# Fitting a minibinder to YbeY

The target is the endoribonuclease YbeY from Phycisphaerae. Its site spans several strands, a neighboring helix and a proline-rich loop.

Target sequence: MNATDHAISDREEPGSSNESELPPEPKLSLTCDVESDDCDERWLSMRIEAACDHLPRGVHRIAVRIVDDAEMIDLHRRFHDDATPTDVLTFDAGATDGPIDADIAVCLDEARRNASDRGHDVGRELLLYVVHGLLHCCGHDDHDADEHRRMHVEEDRILTAIGVGPVYGGDA

Starting minibinder, 70 residues in three helices: QEIPENSELYRLIYWRVKRDTENYLKSGDEEQYIKKLKNAILFWGGSDEVEALVYRLAAEFLEKLKKEQQ

Backbone model:
Amino acid sequence: MNATDHAISDREEPGSSNESELPPEPKLSLTCDVESDDCDERWLSMRIEAACDHLPRGVHRIAVRIVDDAEMIDLHRRFHDDATPTDVLTFDAGATDGPIDADIAVCLDEARRNASDRGHDVGRELLLYVVHGLLHCCGHDDHDADEHRRMHVEEDRILTAIGVGPVYGGDA
Amino acid sequence: QEIPENSELYRLIYWRVKRDTENYLKSGDEEQYIKKLKNAILFWGGSDEVEALVYRLAAEFLEKLKKEQQ
Repeated sequence: MNATDHAISDREEPGSSNESELPPEPKLSLTCDVESDDCDERWLSMRIEAACDHLPRGVHRIAVRIVDDAEMIDLHRRFHDDATPTDVLTFDAGATDGPIDADIAVCLDEARRNASDRGHDVGRELLLYVVHGLLHCCGHDDHDADEHRRMHVEEDRILTAIGVGPVYGGDA
Repeated sequence: QEIPENSELYRLIYWRVKRDTENYLKSGDEEQYIKKLKNAILFWGGSDEVEALVYRLAAEFLEKLKKEQQ
């Protein structure tokens, strides 16, 4: 009889061994590339995760980067050959008709300007940008006035449902 | 200069490349696969280190998942 110690190297799980060596994939990853005192990353992460429960499609993974004007312009140029500033840039990495798998860059400098103009804090503005990008991943569009209004209504619905409150206030 | 395997950046790239490769194996669309890998490289900064990691992981995932189909 040779009851060897359990053969550690003989695993029955094909193809999953690399995955077990790493932490589980997070649903949301938030990275701030800008040093800032006016963005509460923990609050923003919690609100984005809450917003995911109110989207028309499931979420597999979202990676959000908070960047400055310089990086946003650089990203915009590289992805769309367009060197103009923008508030949000969304890359849908998901399979067609599958759950959302998206990379989203949001511009802190643009959020500061718009938050000042609207009289609310920067975190609410950044959250709006993320929700806007996620709705595009869900097939929402805003290229005509009716779709634009419907998107604003949906953004306000989601923001209200997660306890933040509307941005457009029925003016959508 | 190398991206540490215990870093958050490594984990984010690892999962992104794994999923892009899985989707490629379902679709067969190599052009879209390469485009997604290049976009991931650009999204995460575009450095030689990020590029090397993305392509190394892609090669490893392709080999591993192909072996599982046999």

All structures and outcomes here are computational estimates, and none has been measured. Each step alters the working design, the best so far, and only improvements carry forward. Residues belong to the binder unless marked as the target's.

## The two contact helices

What follows from aspartate in place of Glu8, isoleucine in place of Arg19, tyrosine in place of Phe43 and serine in place of Lys64? Arg19 forms salt bridges with target Glu25 and Asp101, Phe43 lies against the target strands, and the others lack steady partners.

Predicted binding is reduced. No reliable pose emerges, and the cause cannot be assigned.

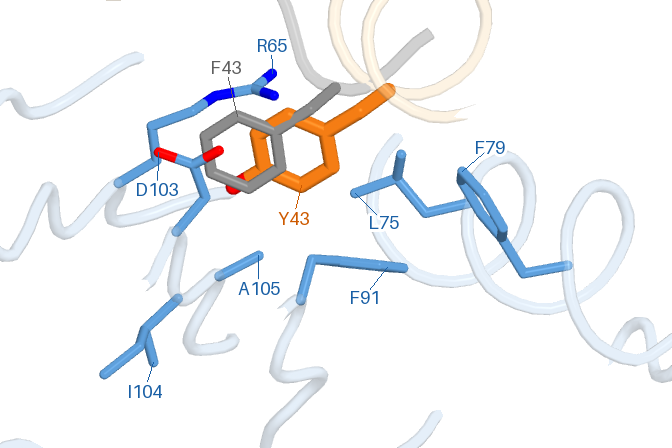
Tyrosine (orange, new) in place of Phe43 (gray, old), with target Arg65, Phe91 and Asp103 (blue). Throughout, dashed lines are the polar contacts of just the one model drawn; only those that persist from model to model count as bonds in the text.

Does tyrosine in place of Glu68, which has no stable contact, matter?

It is predicted to be tolerated, without gain. Tyrosine finds no partner either.

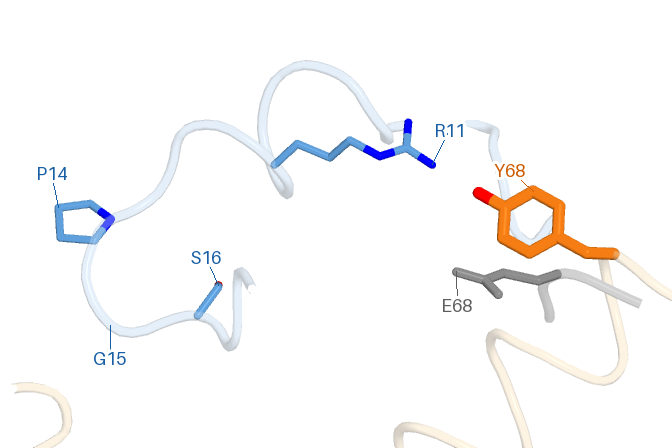
Tyrosine in place of Glu68, with target Pro14 and Ser16.

What about lysine in place of Arg16, histidine in place of Asn23 and leucine in place of Phe43? Arg16 pairs with target Asp103, Asn23 is free, and Phe43 covers the strands.

The predicted loss is large, with no dependable pose. Preserving charge and hydrophobicity apparently does not suffice.

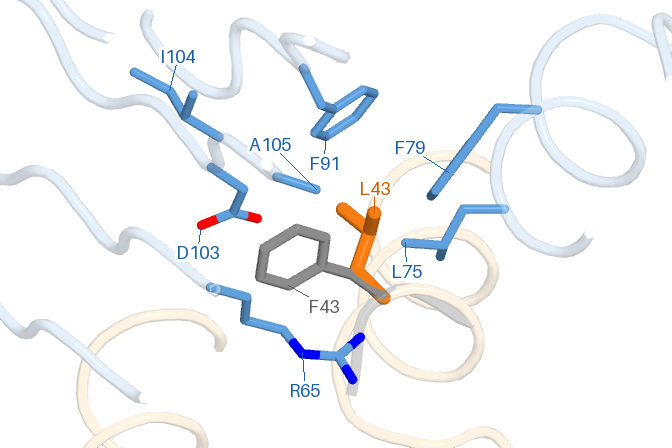
Leucine in place of Phe43, overlaid on the earlier pose, with target Arg65 and Phe91.

How does the design fare with arginine in place of Glu8, tryptophan in place of Tyr14, phenylalanine in place of Trp15 and aspartate in place of Glu22? Tyr14 touches target Leu22, Trp15 spans target Pro23 to Pro26, and neither glutamate engages.

It scores below the working design. Arg8 hydrogen-bonds to the target Leu30 backbone, but Trp14 disengages and Phe15 covers less loop, which may outweigh that bond.

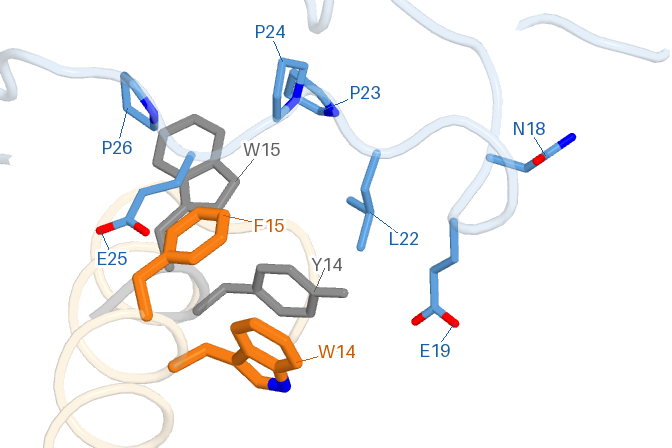
Phenylalanine in place of Trp15 and tryptophan in place of Tyr14, with target Leu22 to Pro26.

Arg16 pairs with target Asp103 but lies near the positive target Arg61. What does phenylalanine in place of Arg16 do?

The change is predicted to be damaging, and the pose is uncertain. The salt bridge probably matters more than the repulsion.

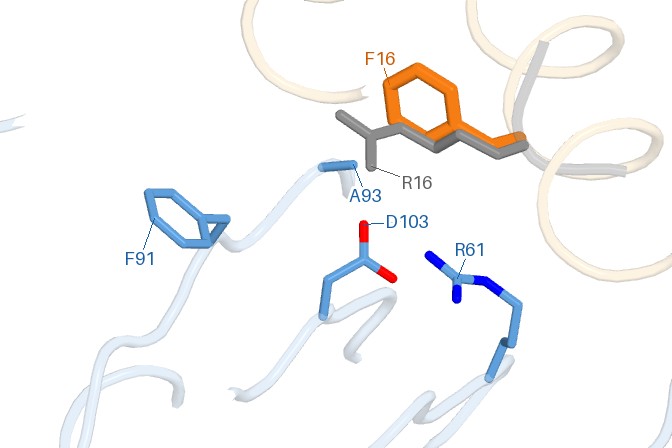
Phenylalanine in place of Arg16, with target Arg61 and Asp103.

What of leucine in place of Tyr14, tyrosine in place of Arg16, asparagine in place of Lys18 and methionine in place of Asn39? Tyr14 meets target Leu22, Arg16 target Asp103, and Asn39 target Phe79 and Phe91, while Lys18 is free.

Predicted binding is sharply reduced, without a settled pose. Losing the salt bridge may again contribute.

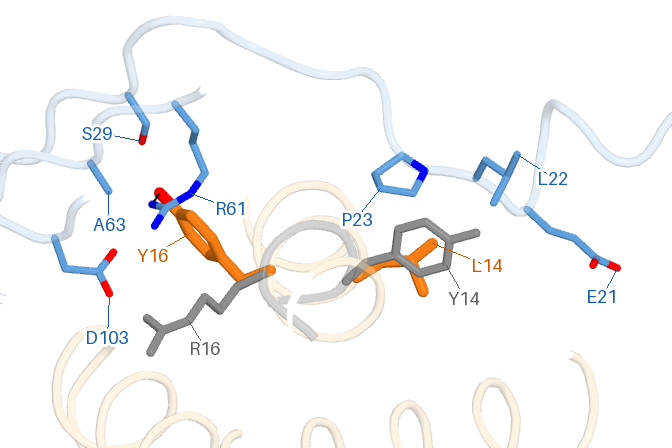
Tyrosine in place of Arg16 and leucine in place of Tyr14, with target Leu22 and Asp103.

## The target's helix and strands

Leu42 rests on target Arg78 and hydrogen-bonds to it through its own backbone. How does lysine in place of Leu42 compare?

It brings a predicted gain and is kept. Lys42 retains both contacts and adds target Phe79, suggesting that its long hydrocarbon stem supplies useful packing.

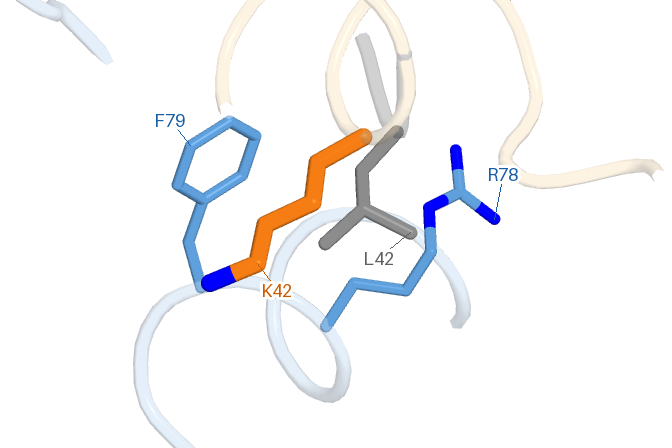
Lysine in place of Leu42, with target Arg78 and Phe79.

What happens with methionine in place of Trp15, tyrosine in place of Phe43 and tryptophan in place of Gly45? Trp15 lines the target's proline-rich loop, Phe43 covers its strands, and Gly45 grazes target Arg65, Glu71 and Arg78.

This step scores far below the working design and yields no reliable pose. Lost loop packing or crowding around the strands could be responsible.

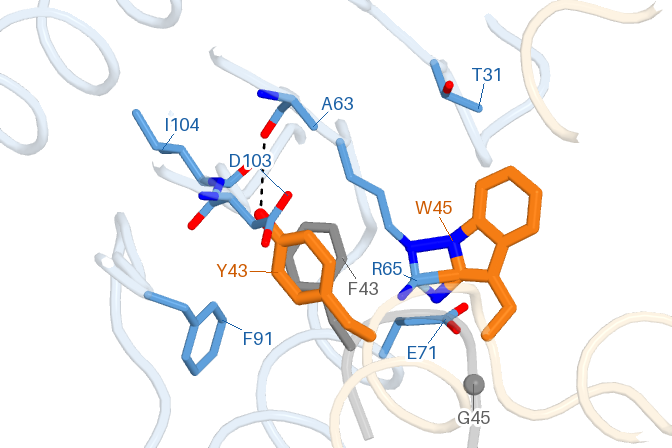
Tyrosine in place of Phe43 and tryptophan in place of Gly45, with target Arg65, Glu71 and Phe91.

Asn6 has no partner, and Glu8 brushes target Leu30 and Thr31. What comes of alanine in place of Asn6 and lysine in place of Glu8?

Predicted binding is improved, and both carry forward. Lys8 donates a hydrogen bond to the target Leu30 backbone, a plausible cause, though Ala6 may also favor the helix.

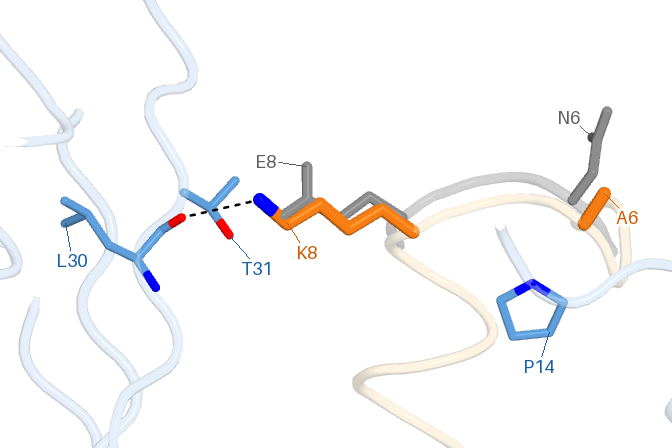
Lysine in place of Glu8 and alanine in place of Asn6, with target Leu30 and Thr31.

How do aspartate in place of Leu12, tyrosine in place of Trp15 and isoleucine in place of Lys42 fare? Leu12 skims target Ser29 and Thr31, Trp15 lines the loop, and Lys42 meets target Arg78 and Phe79.

The predicted gain is large, and all three stay. In a shifted pose, Asp12 hydrogen-bonds to target Ser29 and pairs with target Arg61. Tyr15 meets target Glu19, Leu22 and Glu25, while Ile42 adds target Phe91. Charge pairing and hydrophobic packing may share the credit.

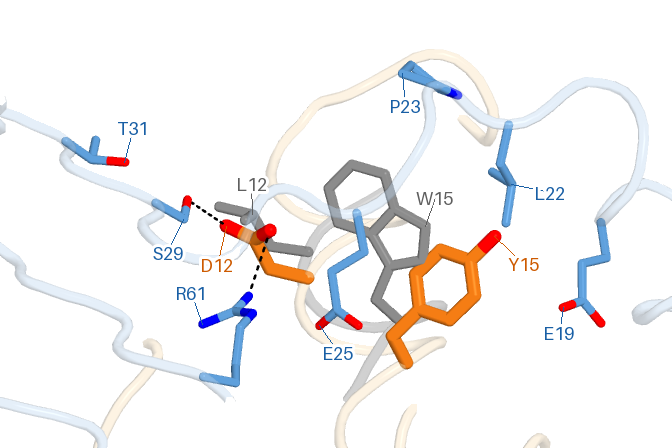
Tyrosine in place of Trp15 and aspartate in place of Leu12, with target Glu19, Ser29 and Arg61.

What results from tyrosine in place of Arg16, glutamate in place of Ile42 and serine in place of Gly45? Arg16 now bridges target Asp101 and Asp103, Ile42 touches target Arg78, Phe79 and Phe91, and Gly45's backbone bonds to target Arg78.

The variant is far inferior by the score, with no trustworthy pose. Removing salt bridges and placing charge beside aromatic rings are both plausible costs.

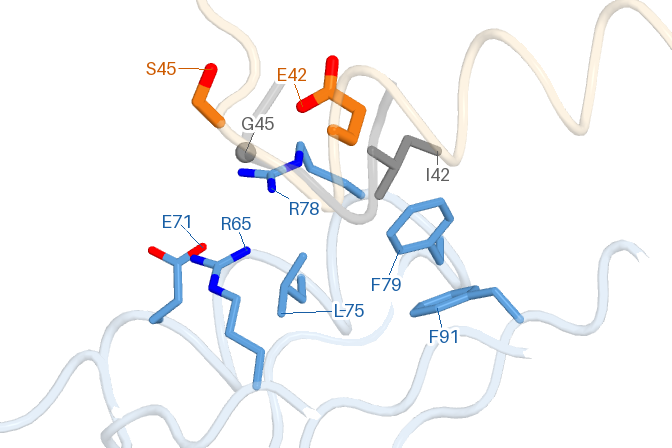
Glutamate in place of Ile42 and serine in place of Gly45, with target Arg78 and Phe79.

And leucine in place of Glu5, glutamate in place of Ile42, asparagine in place of Gly45 and aspartate in place of Glu60? Glu5 grazes target Leu22, Ile42 and Gly45 engage the target helix, and Glu60 touches target Gly15.

A large predicted loss follows. Glu42 gains a salt bridge to target Arg78 but loses target Phe91, Asn45 lacks the backbone bond, and Asp60 disengages. The new charge pair apparently cannot compensate.

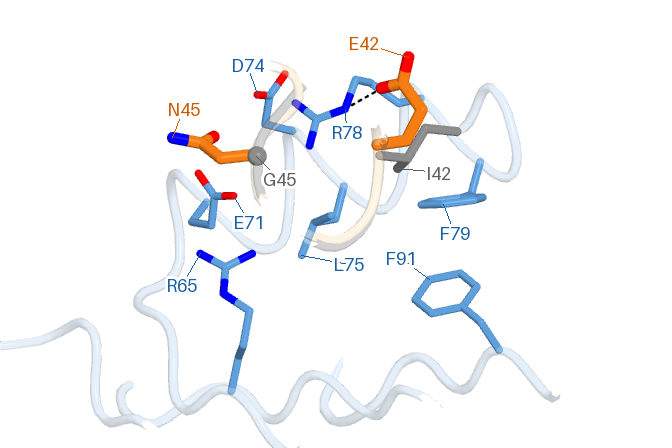
Glutamate in place of Ile42 and asparagine in place of Gly45, with target Arg78 and Phe91.

## The target's strands and loops

What is the effect of proline in place of Glu5, glycine in place of Ala6, glutamine in place of Lys8 and asparagine in place of Arg19? Glu5 brushes target Leu22, Ala6 is free, Lys8 bonds to target Leu30 and Thr31, and Arg19 bridges target Glu25 and Asp101.

Predicted binding is reduced. Gln8 keeps its partners, but Asn19 offers only a hydrogen bond to target Asp101. Lost salt bridges, or a helix loosened by proline and glycine, might explain this.

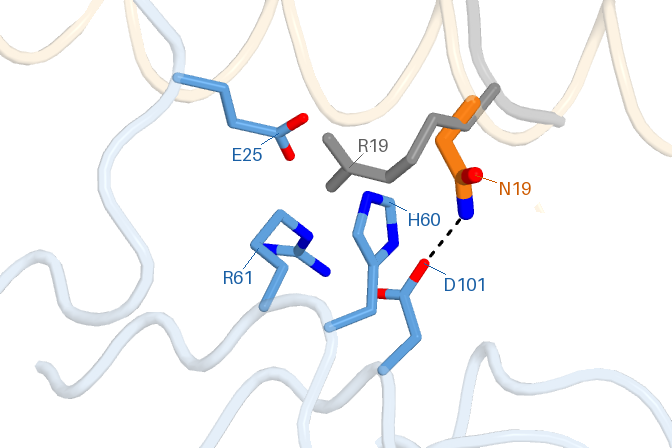
Asparagine in place of Arg19, with target Glu25 and Asp101.

Suppose asparagine in place of Arg19, giving up those same bridges, comes with phenylalanine in place of Trp44, which leans on target Asp103?

The pair scores below the working design. Asn19 bonds to target Asp101, Arg16 loses that partner, and Phe44 scarcely reaches target Asp103. Either change could be responsible.

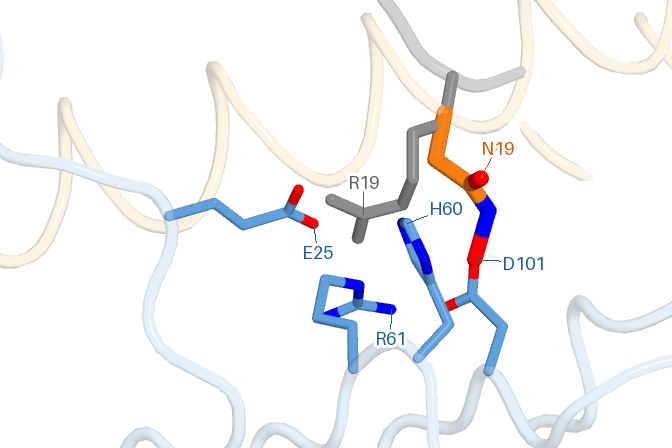
Asparagine in place of Arg19, with target His60 and Asp101.

Arg11 lies against target Pro23 and Pro26 and bonds to target Ser29. What does tyrosine in place of Arg11 do?

Predicted binding is essentially unchanged, so arginine stays. The pose shifts and Tyr11 meets target Leu22, perhaps an even exchange of contacts.

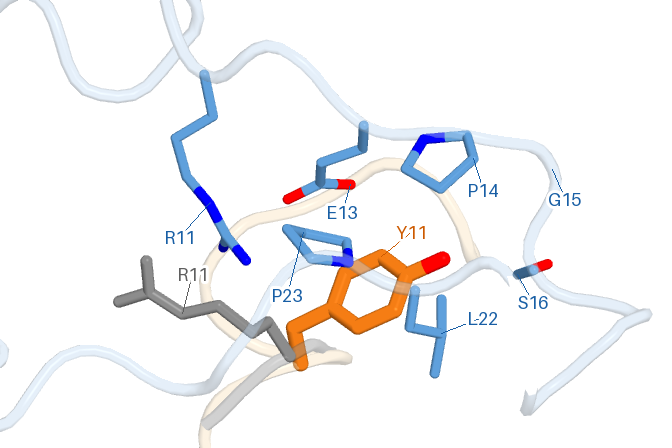
Tyrosine in place of Arg11, with target Leu22 and Pro23.

How about isoleucine in place of Phe43 and isoleucine in place of Arg56? Phe43 nestles among target Ala63, Arg65, Phe91 and Asp103 to Ala105, while Arg56 has no steady contact.

This step is predicted to be very damaging. Ile43 misses target Ala63 and Ile104, the pose moves, and Lys8 loses its hydrogen bonds. A smaller, branched side chain probably fills the ring's space poorly.

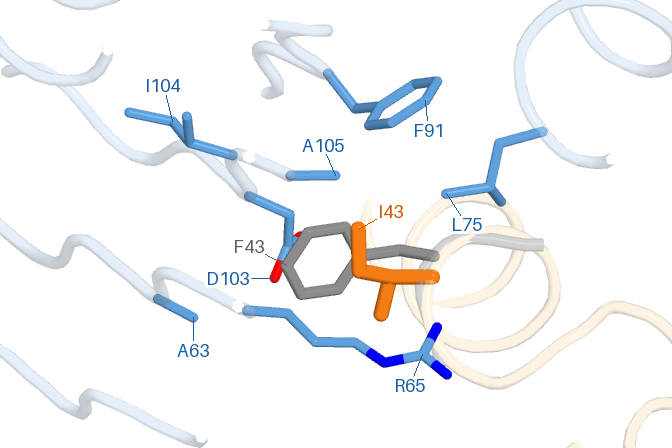
Isoleucine in place of Phe43, with target Ala63, Phe91 and Ile104.

What follows from valine in place of Ser7, asparagine in place of Arg19, leucine in place of Asp20 and leucine in place of Phe61? Only Arg19 has steady contacts, including its bridges to target Glu25 and Asp101.

The result is superior by the score and becomes the working design. As the pose shifts, Val7 meets target Pro23, Leu20 meets target Ala93, Asn19 bonds to target Asp101, and Leu61 grazes target Ser17. Since Asn19 also appears in losing steps, the added hydrophobic contacts are a likelier explanation, though none is isolated.

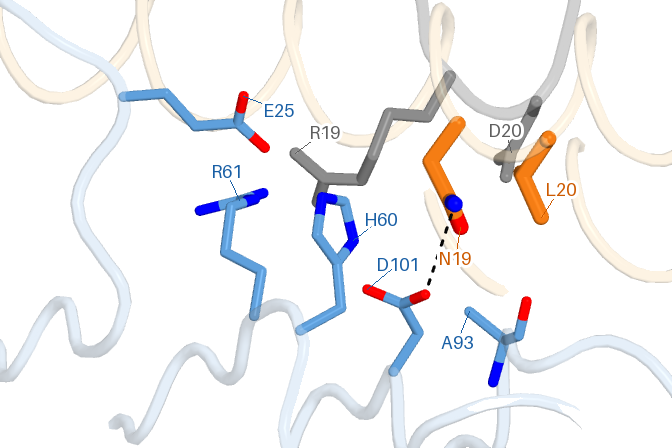
Asparagine in place of Arg19 and leucine in place of Asp20, with target Ala93 and Asp101.

What happens with threonine in place of Leu9, histidine in place of Tyr15 and methionine in place of Arg16? Leu9 has no target partner, Tyr15 contacts target Glu19, Leu22, Glu25 and Arg61, and Arg16 bridges target Asp101 and Asp103.

Predicted binding is greatly reduced. His15 keeps only target Glu25, and Met16 touches only target Arg61. Lost loop packing and lost salt bridges probably combine.

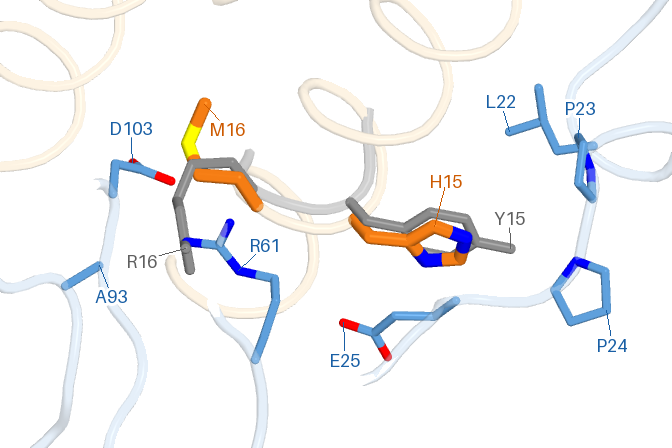
Methionine in place of Arg16 and histidine in place of Tyr15, with target Glu25, Arg61 and Asp103.

## The whole interface

The best design scores far above the start and carries Ala6, Val7, Lys8, Asp12, Tyr15, Asn19, Leu20, Ile42 and Leu61.

Its sequence: QEIPEAVKLYRDIYYRVKNLTENYLKSGDEEQYIKKLKNAIIFWGGSDEVEALVYRLAAELLEKLKKEQQ

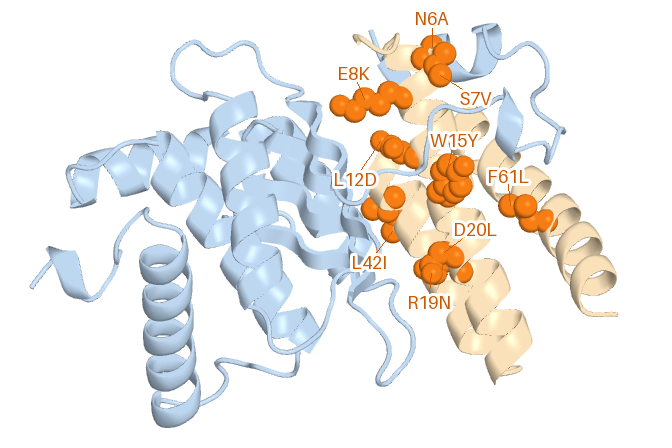
The final complex, with the target pale blue, the binder pale orange and side chains that differ from the start as orange spheres.

The predictions favor a first helix that complements the target's polar groups: Arg16 against target Asp101 and Asp103, Asp12 against target Arg61 and Ser29, and a hydrogen-bond donor at position 8 for the target Leu30 backbone. Tyr14 and Tyr15 cover the target loop, with hydrophobic side chains at 7 and 20 extending the contact. On the second helix, they favor phenylalanine at 43 and hydrocarbon packing at 42.

They disfavor replacing Arg16, a predicted loss even on its own. Replacing Phe43 or Gly45, or putting glutamate at 42, also looks best avoided, although that evidence comes only from combined changes.